Substitutions in an antibody Fv against a DUF1674 domain-containing protein

An arginine on a strand of the target, met by acidic side chains of the antibody, was the most distinctive residue of this site. The target was a DUF1674 domain-containing protein from an Alphaproteobacteria bacterium, and the binder was an Fv made of VH and VL. All structures and effects on binding were computed, and none was measured.

Target sequence: MSSTPPDKPDTTAAPPPDEQERRAKQSYEQGIIERGEAAVADAEGRLPPGATHEITGHDEAGRPILKRRRFSAF

Starting Fv: VH: EVHLVESGGGLVQPGRSLRLSCAASGFTFGYSDMHWVRQAPGKGLEWVSDIDEDGDQIGYADSVKGRFTVSRDNAKNSLYLQMNSLRGEDTAIYYCAKESMMPPDPRYVLLDVWGQGTTVTVSS VL: DIQMTQSPILLSASVGDRVTITCRASQSIGSYLNWYQQRTNGSPRLLIYAASTLQSGVPSRFSGSGSGTDFTLTINSLQPDDEADYYCQQMGVTPTSTFGAGTRLEIK

Computed backbone of the complex, before any changes:
């Protein structure tokens, strides 16, 4: 099954992710963080070797907000 | 449970435009990158375009670049393909496809769910 | 773009046979190679990703191997429902994706 966290949904509501899907995504992302695969991009927008996700900010609970980078060549 | 349904295909003259839609259900649409893939009659699969979950990262095949525009509306669970300046070689079945959300290695990109397709015929 | 060359174009075999379909990339793509099945009048179905990982729900008689430029899809003990077109796809190495031209598997 599916998911990547939103920056935001647009206007007409899809339902929020169900609780199982949301928790699975959080667990998946926690693994990314613990393995050191998430990083803040440098001034040129690059991630260090081994990173698969960019940290774009933090939510209200202080958890990193992740955005997946789509190309492995970076 | 996961379904993708394409619509908007039809018969059009060269040089005209057509807009395809793909309605998604059974998953959180805004968590998934989405793709368009086409198949000309009697031919193989040709990747057309992709778009990431929030629309920031978009790719096009060279054959459609400048003529086609992919977009999404996550509030409507919908993916779109605006096709301008249509040519005979654009005649195909157009599929939307969903990228797997949580691959074991996040570098892998795989299209795990496909719609049934919508047919576009470009003919004089 | 990375060219993907499939062979054979057409393959005819009998129920119970083992068959192989090959796919060659014009440059190294590591293991970023997927295989899809498309039955007559059907949509593509993901079989294998990451060159060798079997997608959930796909029978274990399907297997994939290879890395770099040369890849193989193997079907052991062909079943009648395996009659289909098969496509390899590279994805994740460059901003574009490419499919092979396909292999039609006919079952006698």
């Amino acid at each position: 099954m599916s998911s990547t966290p939103p920056d935001k949904p647009d206007t007409t509501a899809a339902p929020p992710p169900d609780e199982q899907e949301r928790r699975a995504k959080q667990s998946y992302e926690q693994g990314i963080i613990e393995r050191g695969e998430a990083a803040v991009a440098d001034a040129e927008g690059r991630l260090p070797p081994g990173a698969t996700h960019e940290i774009t900010g933090h939510d209200e609970a202080g958890r990193p907000i992740l955005k997946r980078r789509r190309f492995s060549a970076f | 449970e996961v379904h993708l349904v394409e619509s908007g295909g039809g018969l059009v003259q060269p040089g005209r435009s057509l807009r395809l839609s793909c309605a998604a259900s059974g998953f959180t649409f805004g968590y998934s990158d989405m793709h368009w893939v086409r198949q000309a009659p009697g031919k193989g699969l040709e990747w057309v375009s992709d778009i990431d979950e929030d629309g920031d990262q978009i790719g096009y095949a060279d054959s459609v670049k400048g003529r086609f525009t992919v977009s999404r509306d996550n509030a409507k669970n919908s993916l779109y393909l605006q096709m301008n300046s249509l040519r005979g070689e654009d005649t195909a079945i157009y599929y939307c496809a969903k990228e797997s959300m949580m691959p074991p290695d996040p570098r892998y990109v795989l299209l795990d769910v496909w719609g049934q397709g919508t047919t576009v015929t470009v003919s004089s | 773009d990375i060219q993907m060359t499939q062979s054979p174009i057409l393959l005819s075999a009998s129920v119970g046979d083992r068959v192989t379909i090959t796919c060659r990339a014009s440059q190294s793509i590591g293991s970023y190679l997927n295989w899809y099945q498309q039955r007559t009048n059907g949509s593509p179905r993901l079989l294998i990703y990451a060159a060798s990982t079997l997608q959930s729900g796909v029978p274990s008689r399907f297997s994939g191997s290879g890395s770099g430029t040369d890849f193989t899809l193997t079907i052991n003990s062909l079943q009648p429902d395996d009659e289909a077109d098969y496509y390899c796809q590279q994805m994740g190495v460059t901003p574009t994706s490419t499919f092979g031209a396909g292999t039609r598997l006919e079952i006698k």

Residues were numbered sequentially along each chain, without an antibody numbering scheme. Binder residues carry VH or VL, and unprefixed residues belong to the target.

In the starting model, that arginine, Arg68, formed salt bridges with VH Asp33 and VH Glu99. Lys67 paired with VH Asp52, VH Asp54 and VH Asp56, and Arg70 with VH Asp33 and VH Asp50. CDR-H3 reached from the helix bearing Lys25 and Tyr28 to Thr52 and His53. Each step was compared with the parent sequence, meaning the best design up to that point.

1. For the binder carrying VH S32T/D56S and VL V93I, the predicted association was on par with the parent sequence, which was retained. In CDR-H2, VH Ser56 replaced the aspartate's salt bridge and packing against Lys67 with a hydrogen bond, in a shifted pose. VH position 32 made no lasting contact before or after, while VL Ile93 newly grazed Phe71 and Ser72. The other aspartates near Lys67 may have cushioned the loss of charge.

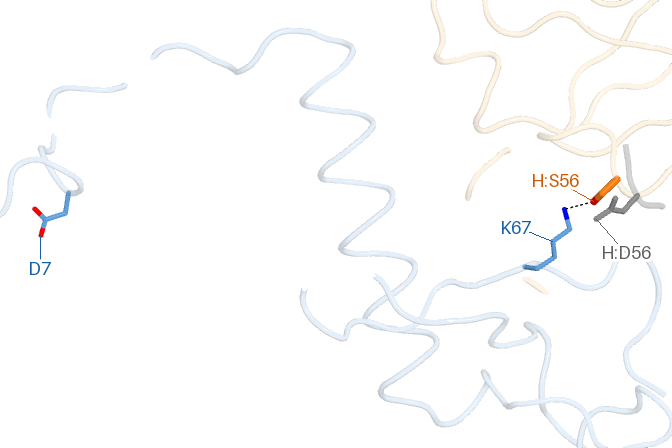
VH D56S is shown with target Asp7 and Lys67, with the old side chain gray, the new one orange and target residues blue. Throughout, dashed lines are the polar contacts of just the one model drawn; some don't hold up in repeat predictions, and the text doesn't count them.

2. The VH D50E/D54L/R107Y variant was set against the parent sequence, and its predicted binding was inferior, so it was dropped. Originally, VH Asp50 paired with Arg70, VH Asp54 paired with Lys67, and VH Arg107 rested against Thr52. The variant could not be placed reliably on the target, so its contacts were unknown and no single substitution could be blamed.

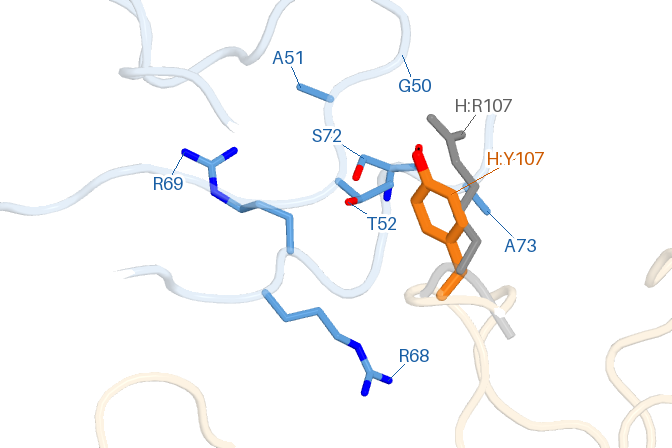
VH R107Y is shown with nearby target residues, including Thr52, Arg68 and Arg69.

3. With VH P106D, the binder was expected to bind less tightly, and the parent sequence stood. The CDR-H3 proline had nestled against Thr52 and His53 while its backbone hydrogen-bonded to Arg68. In a shifted pose, the aspartate instead touched Tyr28 and paired with Arg35, but lay near the like charge of Glu37. VH Pro103 also lost its backbone hydrogen bond to Tyr28. The new salt bridge apparently could not make up for the fit of the proline ring.

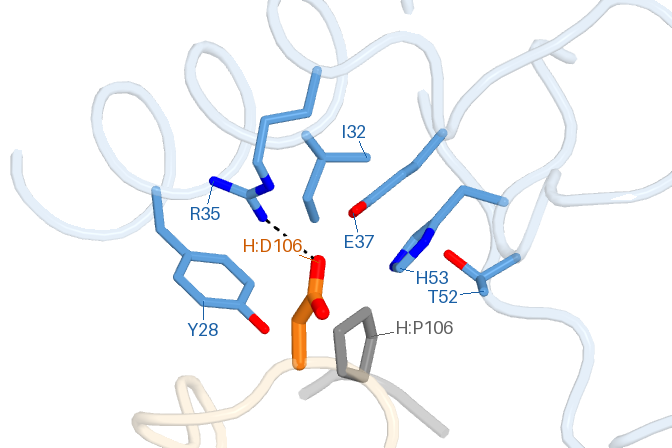
VH P106D is shown with target Tyr28, Ile32, Arg35, Glu37, Thr52 and His53.

4. Modeled next was VH D54Q, which appeared to leave binding unaffected and was not kept. The neutral glutamine gave up the CDR-H2 salt bridge to Lys67, and the pose moved. Hydrogen bonds to Arg68 from VH Gln57 and VH Pro106 disappeared, while VL Tyr32 reached Ser72 and Phe74 and VH Met101 met Glu21. These gains may have offset the losses.

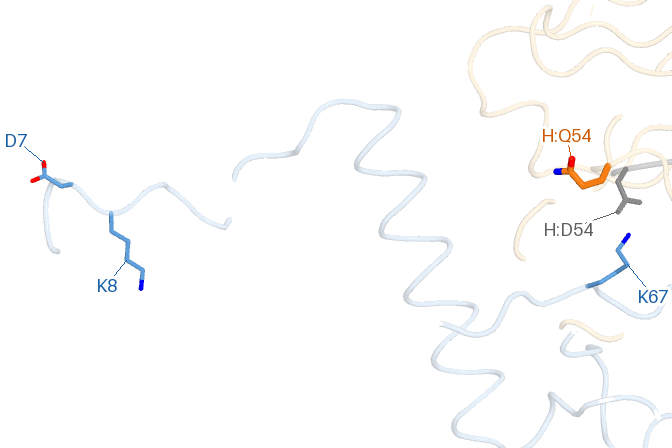
VH D54Q is shown with target Asp7, Lys8 and Lys67.

5. For the binder carrying VH M102F, the predicted association was favored, and this became the parent sequence. Both side chains at this CDR-H3 position lay against Ala24, Lys25 and Tyr28. A flat, rigid ring probably covered this helical surface better than flexible methionine did. The pose also adjusted, bringing VH Tyr31 against Arg22 and adding a hydrogen bond from VH Gln57 to the Arg70 backbone.

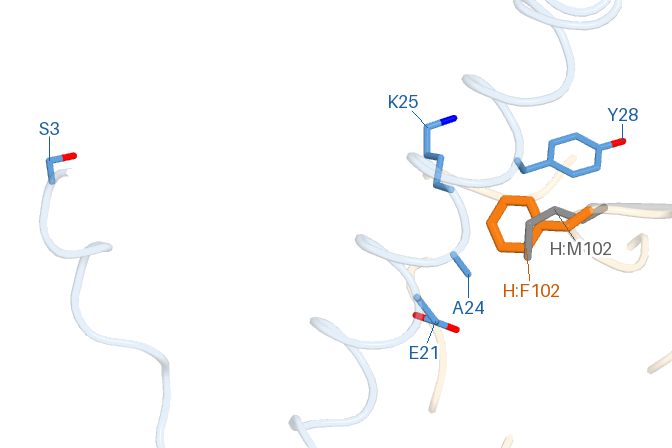
VH M102F is shown with target residues including Glu21, Ala24, Lys25 and Tyr28.

6. The VH P106L variant was compared with the new parent sequence, and its computed binding was far inferior, so it was discarded. The proline had contacted Ile32, Thr52 and His53, with a backbone hydrogen bond to Arg68, whereas leucine reached only Tyr28. VH Pro103 lost its bond to Tyr28, and VH Arg107 left Thr52. Since a nonpolar replacement also fared poorly, proline's restraint on the loop backbone was probably what mattered.

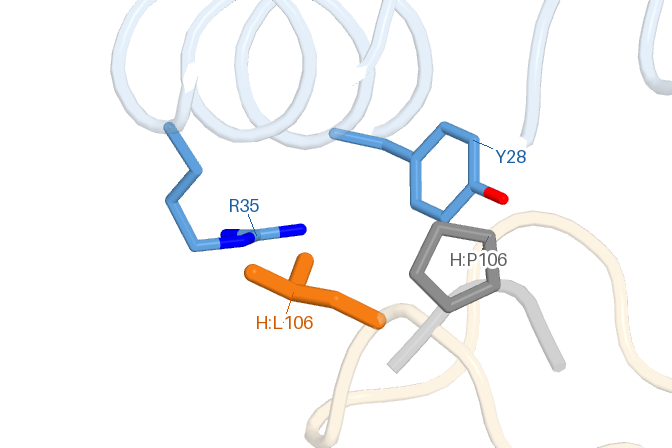
VH P106L is shown with target Tyr28 and Arg35, with the old binder superimposed on the new pose.

7. With VH F102K, the binder was expected to bind much less tightly, and phenylalanine stayed. Lysine still touched Ala24 and Tyr28 but lost Lys25, and VH Tyr31 parted from Arg22. Removing the ring and placing a positive charge near the target's own lysine plausibly both contributed.

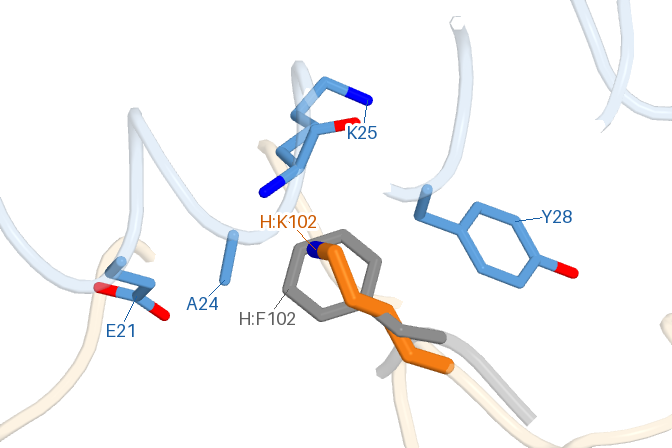
VH F102K is shown with target Glu21, Ala24, Lys25 and Tyr28.

8. The model of VH P106E/V109D with VL P95L suggested impaired binding, and the set was dropped. VH Glu106 held none of the proline's contacts, and the shifted pose again lacked the VH Pro103 bond to Tyr28 and the VH Arg107 contact with Thr52. In CDR-H3, VH Asp109 formed a salt bridge with Arg68, which valine had only brushed. VL position 95 lay against Phe71 either way. Losing VH Pro106 was the likeliest cause given steps 3 and 6, although this step did not isolate it.

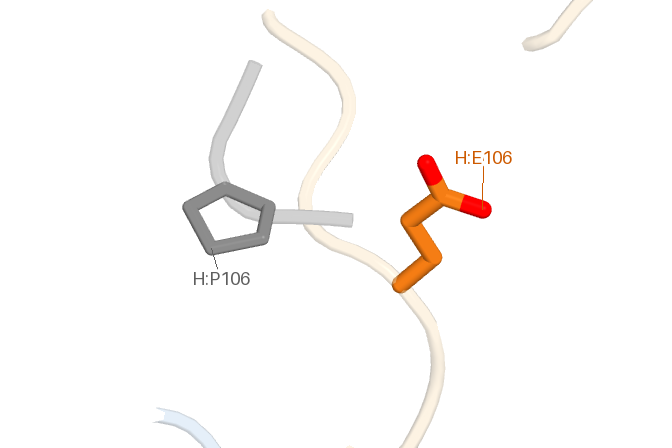
VH P106E is shown with the old binder superimposed on the new pose and no target residue near enough to draw.

9. For the binder carrying VH P103L, the predicted association was favored, making it the parent sequence. Leucine only skimmed Tyr28 and lacked the proline's backbone hydrogen bond to it, but neighboring VH Pro104 gained a backbone hydrogen bond to Arg35. Direct contact explained little. Removing this proline may have let CDR-H3 settle differently against the target.

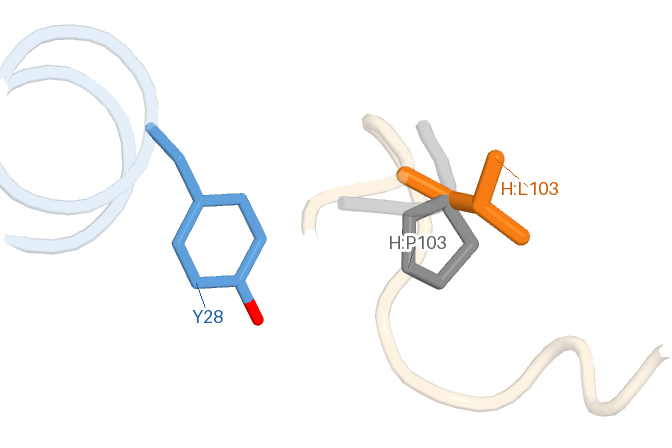
VH P103L is shown with target Tyr28.

10. The VL S31N variant was set against the parent sequence, and its predicted binding was indistinguishable, so serine remained. Neither small polar residue at this CDR-L1 position engaged the target persistently. A backbone hydrogen bond from VH Tyr108 to Arg68 appeared without an evident benefit.

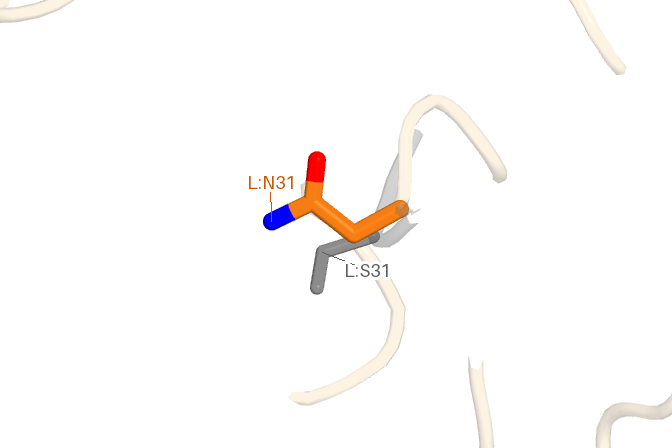
VL S31N is shown with no target residue near enough to draw.

11. With VH V109P, the binder was expected to bind less tightly, and the parent sequence was unchanged. Proline, like valine, made only glancing contact with Arg68. Elsewhere, Arg68 lost its salt bridge with VH Asp33 and its backbone hydrogen bond with VH Gln57, while VH Glu53 gained a salt bridge with Lys25. The effect seemed indirect, perhaps reflecting how the surrounding loops accommodated the proline.

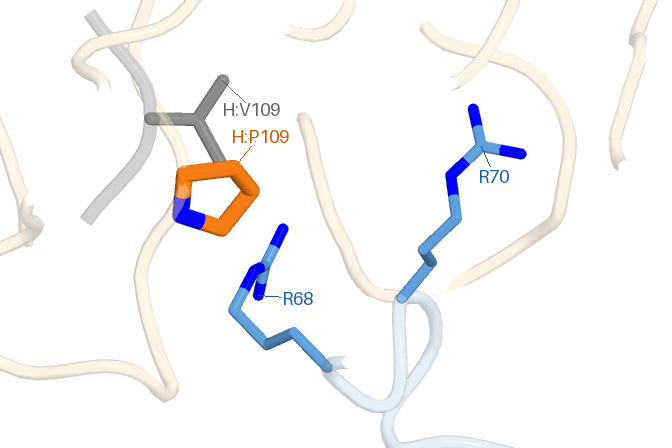
VH V109P is shown with target Arg68 and Arg70.

12. The substitution modeled here was VH F102Y, which appeared neutral for binding and was not adopted. Tyrosine kept the contacts with Lys25 and Tyr28, though not with Ala24. This suggested that the aromatic ring was the useful feature and that the hydroxyl added little.

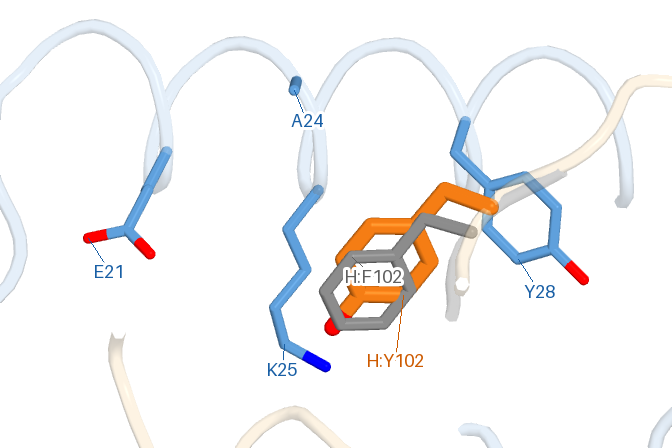
VH F102Y is shown with target Glu21, Ala24, Lys25 and Tyr28.

13. For the binder carrying VH V109P/L110Y/L111I, the predicted association was disfavored, and the parent sequence stayed. VH Pro109 again just brushed Arg68, and VH positions 110 and 111 had no stable target contact before or after. Some packing appeared elsewhere, but VH Gln57 lost its bonds to the Arg68 and Arg70 backbones, and VH Pro104 lost its bond to Arg35. The added CDR-H3 substitutions did not reverse the result of step 11.

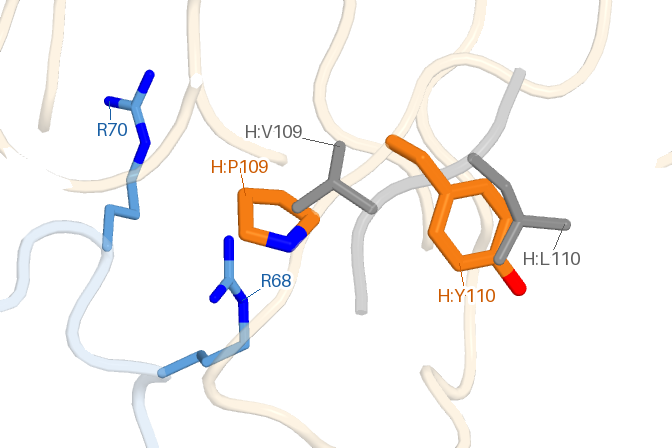
VH V109P/L110Y is shown with target Arg68 and Arg70.

14. The VH L103M variant was compared with the parent sequence, and its computed binding was equivalent, so leucine was kept. Both residues made only slight contact with Tyr28. This fitted the idea that step 9 owed more to removing proline than to a particular fit of leucine.

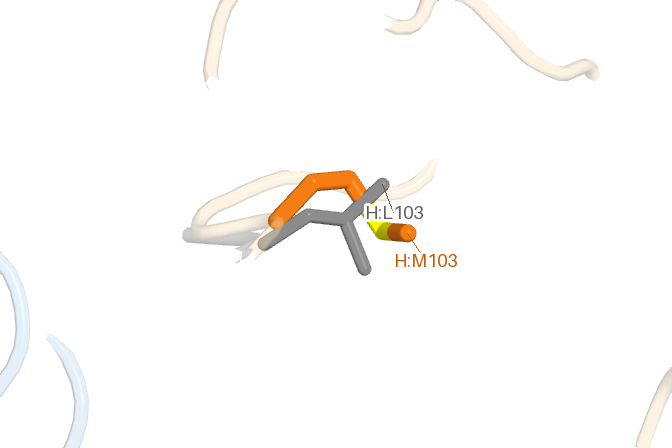
VH L103M is shown with no target residue near enough to draw.

15. With VH F29L/S100D/V109P, the binder was expected to bind more tightly, and all three substitutions were carried forward. VH position 29 in CDR-H1 stayed out of contact. VH Asp100 came lightly against Arg68, which serine had not engaged, and VH Pro109 grazed it as valine had. VH Leu103 gained a backbone hydrogen bond to Tyr28, VH Pro106 leaned on Arg68 and VH Asp52 on Arg70, although VH Gln57 lost its bonds to the target backbone. Because VH V109P alone had been disfavored, one or both companions evidently changed the balance. Extra negative charge near Arg68 was a plausible reason, but VH S100D was never tested alone.

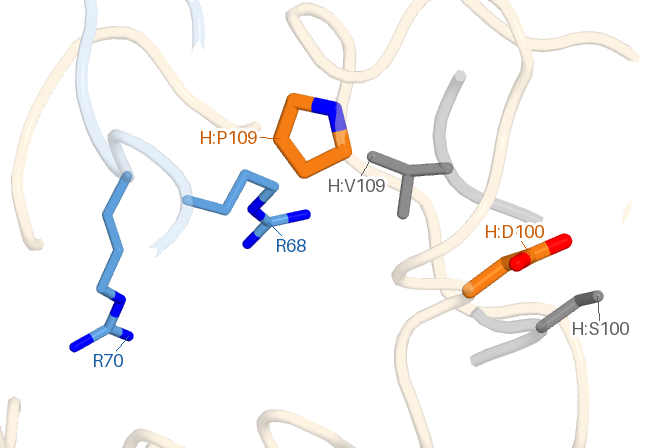
VH S100D/V109P is shown with target Arg68 and Arg70.

The best design overall carried VH F29L/S100D/M102F/P103L/V109P with VL unchanged. Its interface was modeled with confidence, and its predicted binding was far better than that of the starting Fv.

Final Fv: VH: EVHLVESGGGLVQPGRSLRLSCAASGFTLGYSDMHWVRQAPGKGLEWVSDIDEDGDQIGYADSVKGRFTVSRDNAKNSLYLQMNSLRGEDTAIYYCAKEDMFLPDPRYPLLDVWGQGTTVTVSS VL: DIQMTQSPILLSASVGDRVTITCRASQSIGSYLNWYQQRTNGSPRLLIYAASTLQSGVPSRFSGSGSGTDFTLTINSLQPDDEADYYCQQMGVTPTSTFGAGTRLEIK

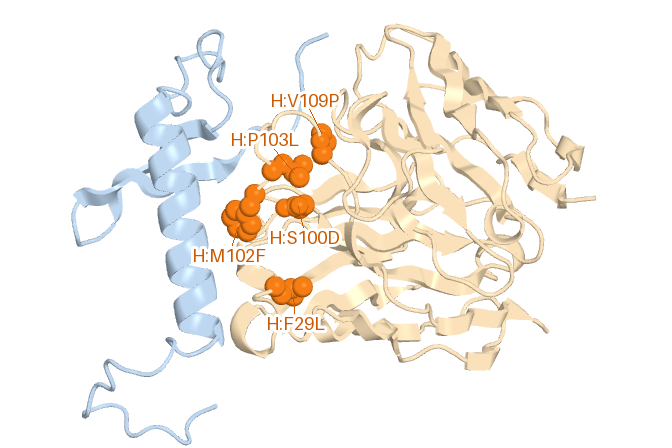
The final complex is shown with the target pale blue, the binder pale orange and side chains differing from the start as orange spheres.

For this target, the predictions favor acidic side chains facing Lys67, Arg68 and Arg70, supplied by VH positions 33, 50, 52, 54, 56 and 99. The charge at either VH 54 or VH 56 appeared dispensable in the variants that kept the others. On the helix, they favor an aromatic ring at VH 102 against Lys25 and Tyr28, followed by leucine or methionine at VH 103. They also favor proline at VH 106, beside Thr52 and His53. In the final model, VH Thr28 and VH Tyr31 held Glu21, while VL Tyr32, VL Val93 and VL Pro95 offered aromatic and nonpolar surfaces to Phe71, Ser72 and Phe74.

The predictions argue against lysine at VH 102, against replacing VH Pro106 even when a new salt bridge results, and against proline at VH 109 without the substitutions that accompanied it in the final design.